The target is a rhodanese-like domain-containing protein from Ruminococcus.

Target sequence: MSELEMISAKMLDAYRKRNDTLLIDLRSAEEYFRYHIPGARHIDYEDTEALFGLPKNKEIILYCERGASSMARAKEMAKSGYNVKSMIGGIHAYRADASH

Starting binder sequence: MKEAKKILKEIVEETVKNPKALDDFLSILAMLMNPDKYSKKAFEKEMKIYKKYVKDKKLFKKYKKLVKKALKDEKLREEVIEIDKESLKEVFQ

All structures and effects on binding described here are estimates from a prediction model, and none has been measured.

## Variant 1

The binder receives A30D and E46I. A30, in helix 2, grazes target I88, G89 and A93, while E46, in helix 3, forms a salt bridge with target R66. Predicted binding suffers greatly, and no reliable complex emerges. Placing a carboxylate against a nonpolar patch and removing a charge pair could each contribute.

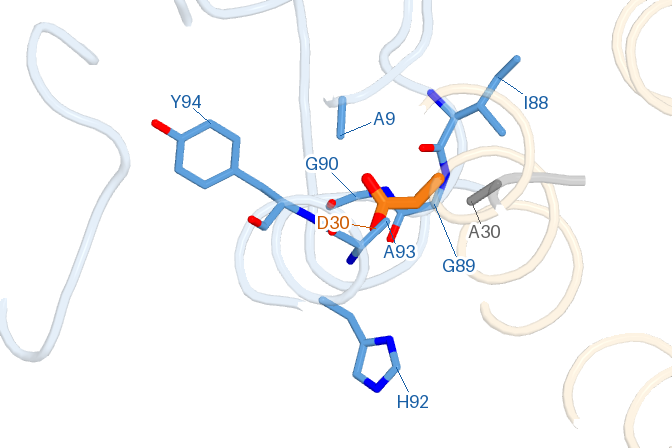
A30D is overlaid on the earlier pose near target I88, G89 and A93, with the old side chain gray, the new one orange and target residues blue. Throughout, dashed lines are the polar contacts of just the one model drawn; the text follows the consensus of the predictions, so the two can differ.

## Variant 2

This variant combines D24E, Y38Q, K89L and F92E. In the parent sequence, D24 pairs with target R66, Y38 rests on target A96, K89 on target M6, and F92 on target M71 and K75. The mutations sharply reduce predicted binding. The binder's placement becomes uncertain, possibly because polar side chains replace two aromatic ones.

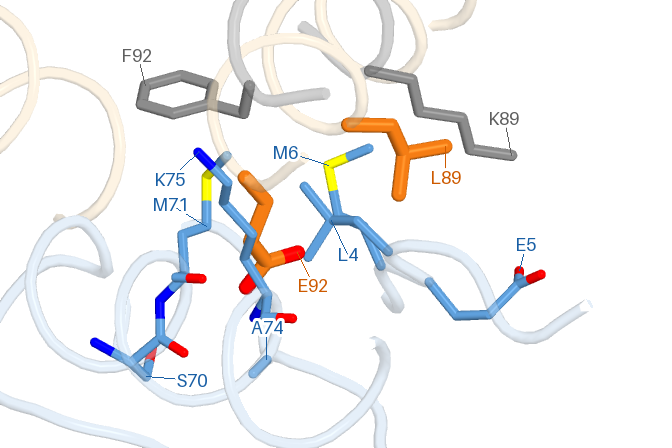
F92E and K89L are overlaid on the earlier pose near target M6, M71 and K75.

## Variant 3

D24N neutralizes the aspartate paired with target R66, and K89E reverses the charge of the helix 5 lysine lying against target M6. Predicted binding is impaired. N24 only brushes R66, and E89 only brushes target L4 and M6. Glutamate may cover this nonpolar patch less well than lysine's longer aliphatic chain, although the mutations are not separated.

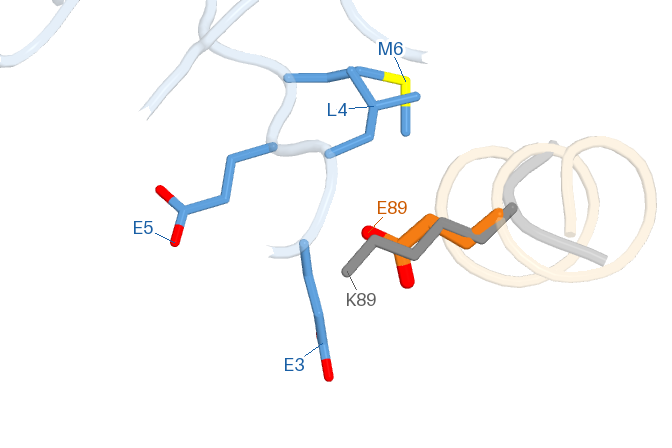
K89E is shown beside target L4, E5 and M6.

## Variant 4

L26F and Y38F alter the binder's leucine against target G67 and M71 and its loop tyrosine against target A96. Binding is predicted to suffer severely. No dependable pose is available to explain this, though a rigid ring may fit poorly so close to the target backbone at G67.

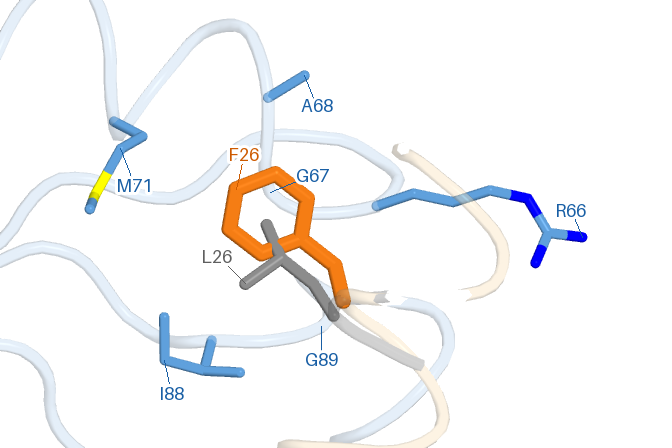
L26F is shown near target G67, A68 and M71.

## Variant 5

The mutations are P19M and F92M. P19, in helix 2, barely reaches target A68; F92 contacts target M71 and K75 and hydrogen-bonds to K75 through its backbone. The pair boosts predicted binding, and this variant becomes the parent sequence.

M19 now sits against A68, while M92 contacts target L4 and M71 and keeps the backbone bond. Binder N34 gains a hydrogen bond to target D97, and binder L22 loses M71. Flexible methionines plausibly conform well to these nonpolar surfaces.

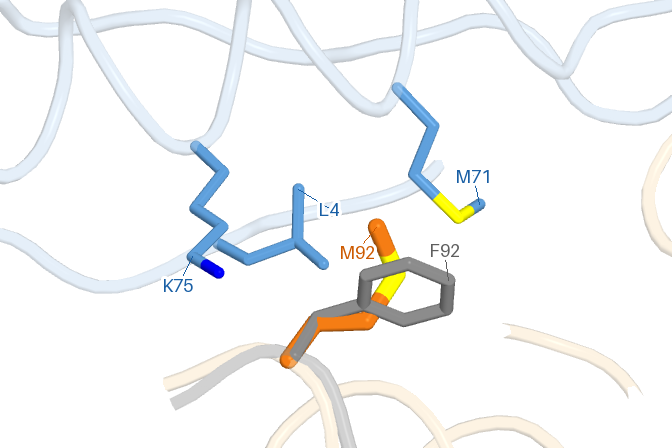
F92M is shown among target L4, M71 and K75.

## Variant 6

M31I in helix 2 and K64Y in helix 4 replace binder residues with no persistent target contact. Predicted binding is essentially preserved. Neither new side chain engages the target, which probably explains the tolerance, and the parent sequence is retained.

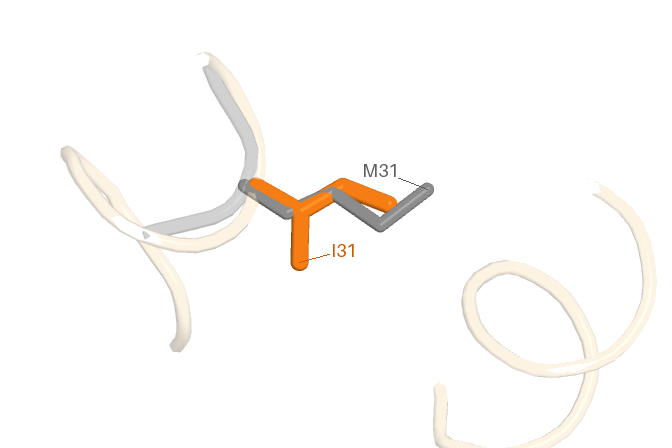
M31I is shown with no target residue close enough to draw.

## Variant 7

A30Y enlarges the alanine near target I88, G89 and A93, and M33T shortens the methionine contacting target S8 and I88. Predicted binding suffers markedly. Y30 reaches target A9 and A93, but T33 merely skims S8, and binder N34 loses its bond to target D97. The added ring may crowd the interface while threonine leaves I88 less covered.

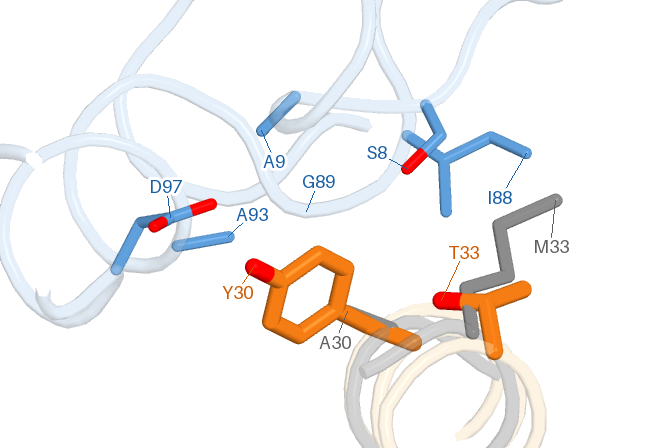
A30Y and M33T are shown near target S8, A9, I88 and A93.

## Variant 8

L22M and L29H replace helix 2 leucines that lie against target A68 and I88, respectively. The predicted effect is a large reduction in binding. M22 adds target M71 and H29 still meets I88, but binder M33, K85 and L88 lose their respective contacts with target I88, M6 and M71. A polar imidazole may unsettle this shared hydrophobic surface.

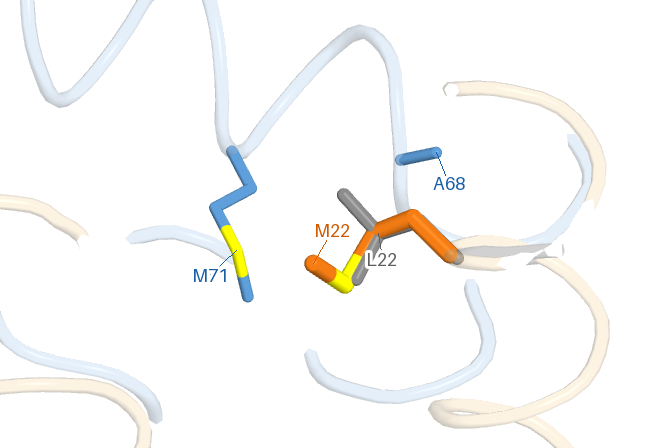
L22M is shown beside target A68 and M71.

## Variant 9

E46H replaces the glutamate bridged to target R66, and K89L replaces the lysine against target L4 and M6. Binding is impaired in the prediction. H46 has no lasting target contact, whereas L89 retains both neighbors. The lost salt bridge is the more apparent cause, though a cost from leucine cannot be excluded.

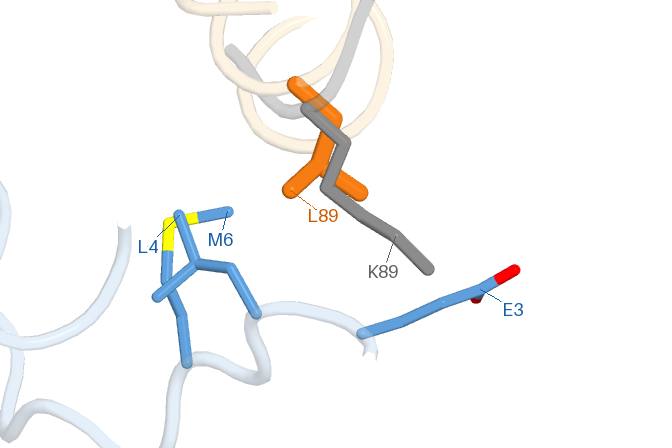
K89L is shown beside target L4 and M6.

## Variant 10

This variant carries L29Q, Y38M, K89L and Q93E. L29 contacts target I88, Y38 target A96, and K89 target L4 and M6, while Q93 lightly touches target K75 and K79. Predicted binding suffers heavily.

Q29 hardly reaches I88, M38 leaves the target, and binder N34 loses its bond to target D97. L89 keeps its contacts, and E93 forms no salt bridge with the nearby lysines. Reduced packing at binder positions 29 and 38 is a plausible cause.

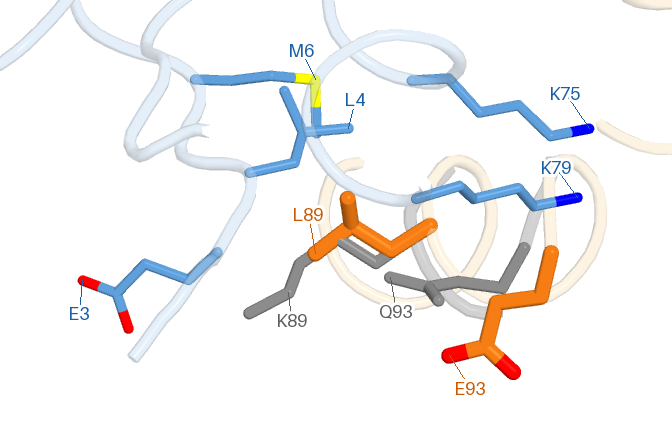
K89L and Q93E are shown near target L4, M6, K75 and K79.

## Variant 11

N34H and K37L alter loop residues that meet target D97, the first through a hydrogen bond. L88M and K89E alter helix 5, where L88 contacts target M6 and M71 and K89 contacts target L4 and M6. Together they greatly reduce predicted binding.

H34 trades the bond for contact with target K10, while L37 and M88 keep the same neighbors. E89 only grazes target L4, E5 and M6. Looser packing and an acid near E5 may both contribute.

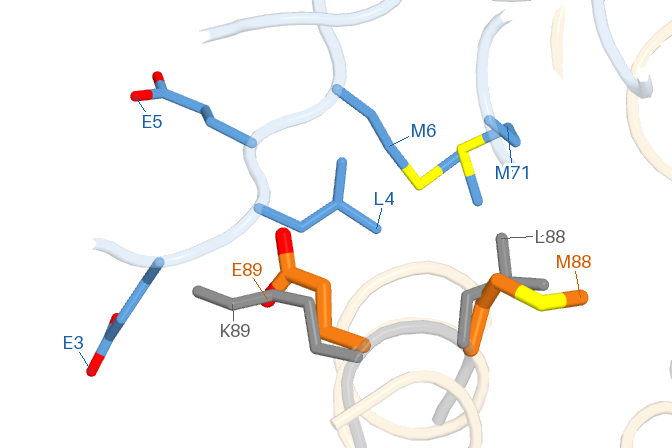
K89E and L88M are shown near target L4, E5, M6 and M71.

## Variant 12

M19N and Y38T shorten the binder side chains resting on target A68 and A96, respectively. Modelled binding is impaired. N19 scarcely contacts A68, and T38 no longer engages the target. Both alanines appear to favor partners with more reach and nonpolar surface.

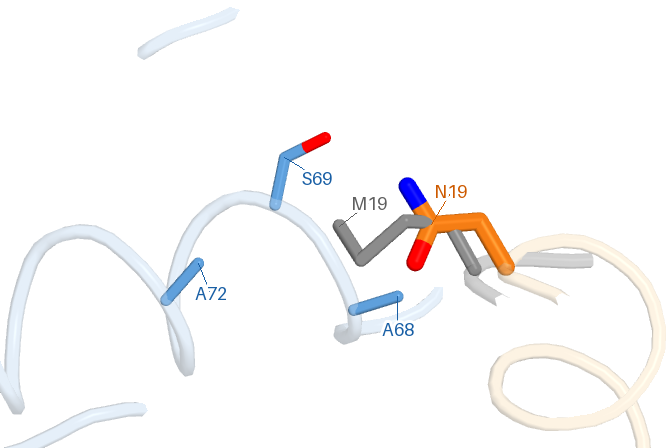
M19N is shown near target A68, S69 and A72.

## Variant 13

The binder receives D24K, N34Q, K37S and D84S. D24 pairs with target R66, N34 and K37 meet target D97, and D84 has no stable target contact. Predicted binding improves, and all four mutations enter the parent sequence.

Q34 contacts target K10 and hydrogen-bonds to the backbone of target A93, S37 settles against target A96, and binder K85 gains target I88. S84 stays clear of the target. K24 places a positive charge near R66, so the salt bridge from position 24 is dispensable here. A better-fitting loop may outweigh the repulsion, but no mutation is isolated.

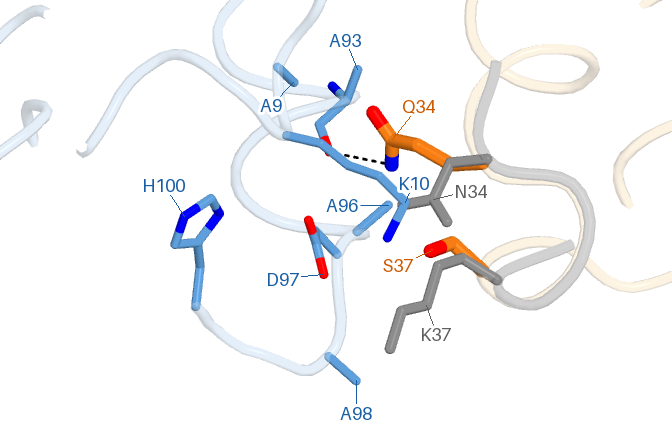
N34Q and K37S are shown near target K10, A93, A96 and D97.

## Variant 14

L26N replaces the leucine covering target G67, A68 and M71, and M92T replaces the methionine against target L4 and M71. The combination reduces predicted binding. N26 keeps G67 and hydrogen-bonds to the backbone of target G89; T92 contacts target L4 and K75, keeping its backbone bond. Both lose M71, and renewed contact there from binder L22 apparently fails to compensate.

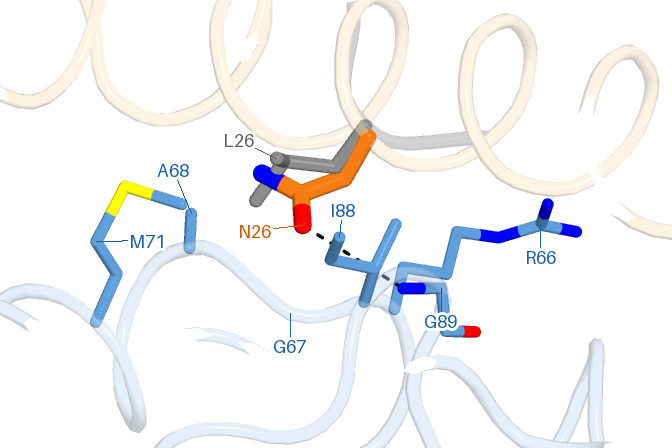
L26N is shown among target G67, A68, M71 and G89.

## Variant 15

A30P changes the alanine beside target I88, G89 and A93. M92E changes the methionine that contacts target L4 and M71 and bonds to target K75 through its backbone. Predicted binding is severely impaired.

P30 presses against I88 and A93, but E92 disengages. Binder L22 gains M71, while binder S37 loses target A96 and binder E46 loses its bridge to target R66. Proline may distort helix 2, and glutamate probably suits the nonpolar patch poorly.

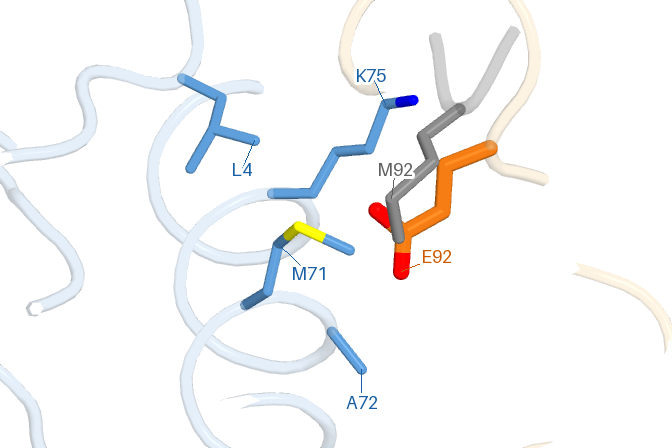
M92E is shown near target L4, M71 and K75.

## Variant 16

The mutations are M33L, Q34R, S37T and Q93M. M33 contacts target S8 and I88, Q34 meets target K10 and the A93 backbone, S37 rests on target A96, and Q93 skims target E3, K75 and K79. Predicted binding suffers.

R34 keeps K10 but exchanges the backbone bond for a salt bridge with target D97. L33 retains only I88, T37 and M93 make marginal contacts, and binder K85 loses I88. The new charge pair seems insufficient to offset the looser fit.

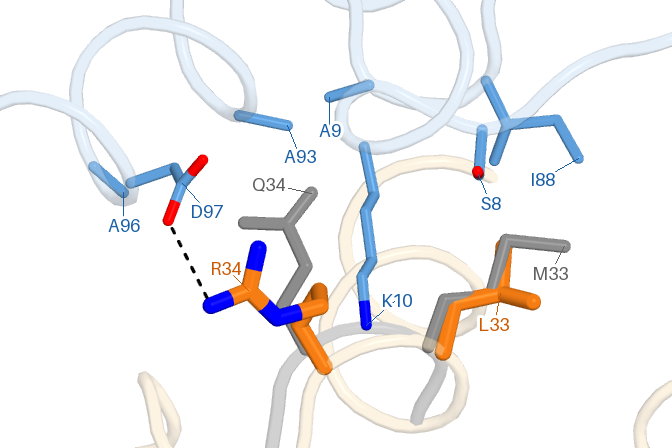
Q34R and M33L are shown near target K10, I88, A93 and D97.

## Variant 17

This variant combines L29Y, Q34Y, S37H and K89V. The original residues contact the target at I88, at K10 and A93, at A96, and at M6, respectively. The mutations drastically reduce predicted binding. The model cannot place the binder reliably, perhaps because the three added rings crowd the interface.

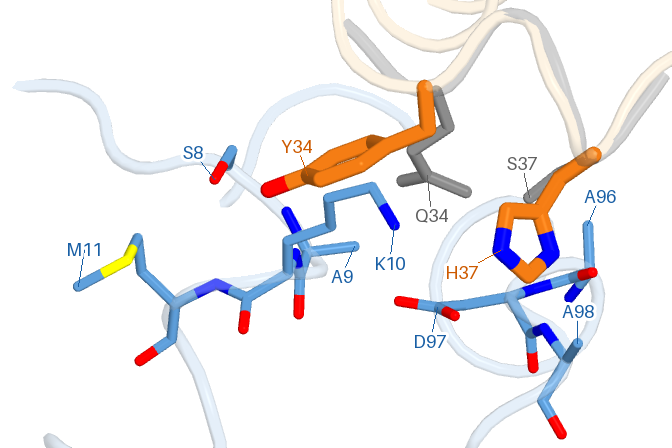
Q34Y and S37H are overlaid on the earlier pose near target K10, A96 and D97.

## Variant 18

K2S, A4P and N18K alter binder residues without sustained target contacts, while M33L changes the methionine against target S8 and I88. Predicted binding is improved, and all four mutations are kept.

L33 maintains both contacts, and the other new residues remain off the interface, so contacts do not explain the gain. An effect on the binder's own fold is possible. Because M33L also appears in variant 16, its individual value is unresolved.

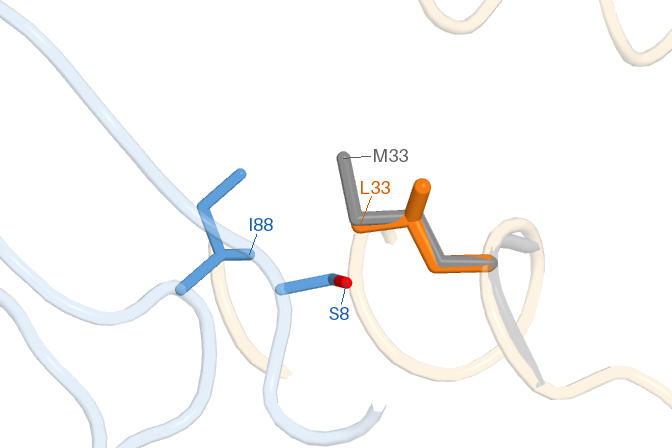
M33L is shown beside target S8 and I88.

## Final design and target preferences

Variant 18 is the best design overall, accumulating the mutations of variants 5, 13 and 18. It has a confidently modelled interface and far better predicted binding than the starting sequence.

Final binder sequence: MSEPKKILKEIVEETVKKMKALDKFLSILAMLLQPDSYSKKAFEKEMKIYKKYVKDKKLFKKYKKLVKKALKDEKLREEVIEISKESLKEVMQ

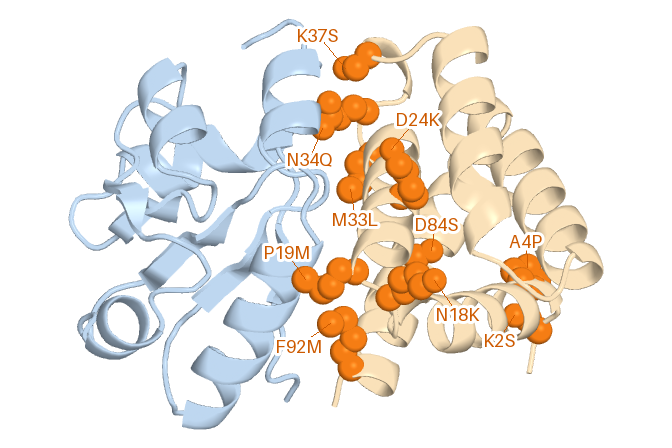
The final complex is shown with the target pale blue, the binder pale orange and side chains that differ from the start as orange spheres.

The predictions favor a largely aliphatic surface on binder helices 2 and 5, although every variant changes several residues, so individual preferences are inferred. In helix 2, M19, L22 and L26 cover the target around A68, with L26 reaching M71. L29 and leucine or methionine at 33 cover target I88, and alanine is favored at 30. In helix 5, K85, L88, K89 and M92 cover target L4, M6, M71 and I88, the lysines probably through their aliphatic stems.

Polar contacts complement this packing. Target R66 takes a salt bridge from binder E46 and a hydrogen bond from binder S27, but does not require an acid at 24. Binder D23 and Q34 bond to the target backbone at A68 and A93, and the M92 backbone bonds to target K75. Binder S37 and Y38, one small and one aromatic, share target A96.

The predictions disfavor variants with polar replacements at binder positions 19, 26 or 29, acids at 30, 89 or 92, added rings at 26, 29 or 30, or the loss of Y38 or E46. A new hydrogen bond or salt bridge does not appear to repay lost nonpolar packing.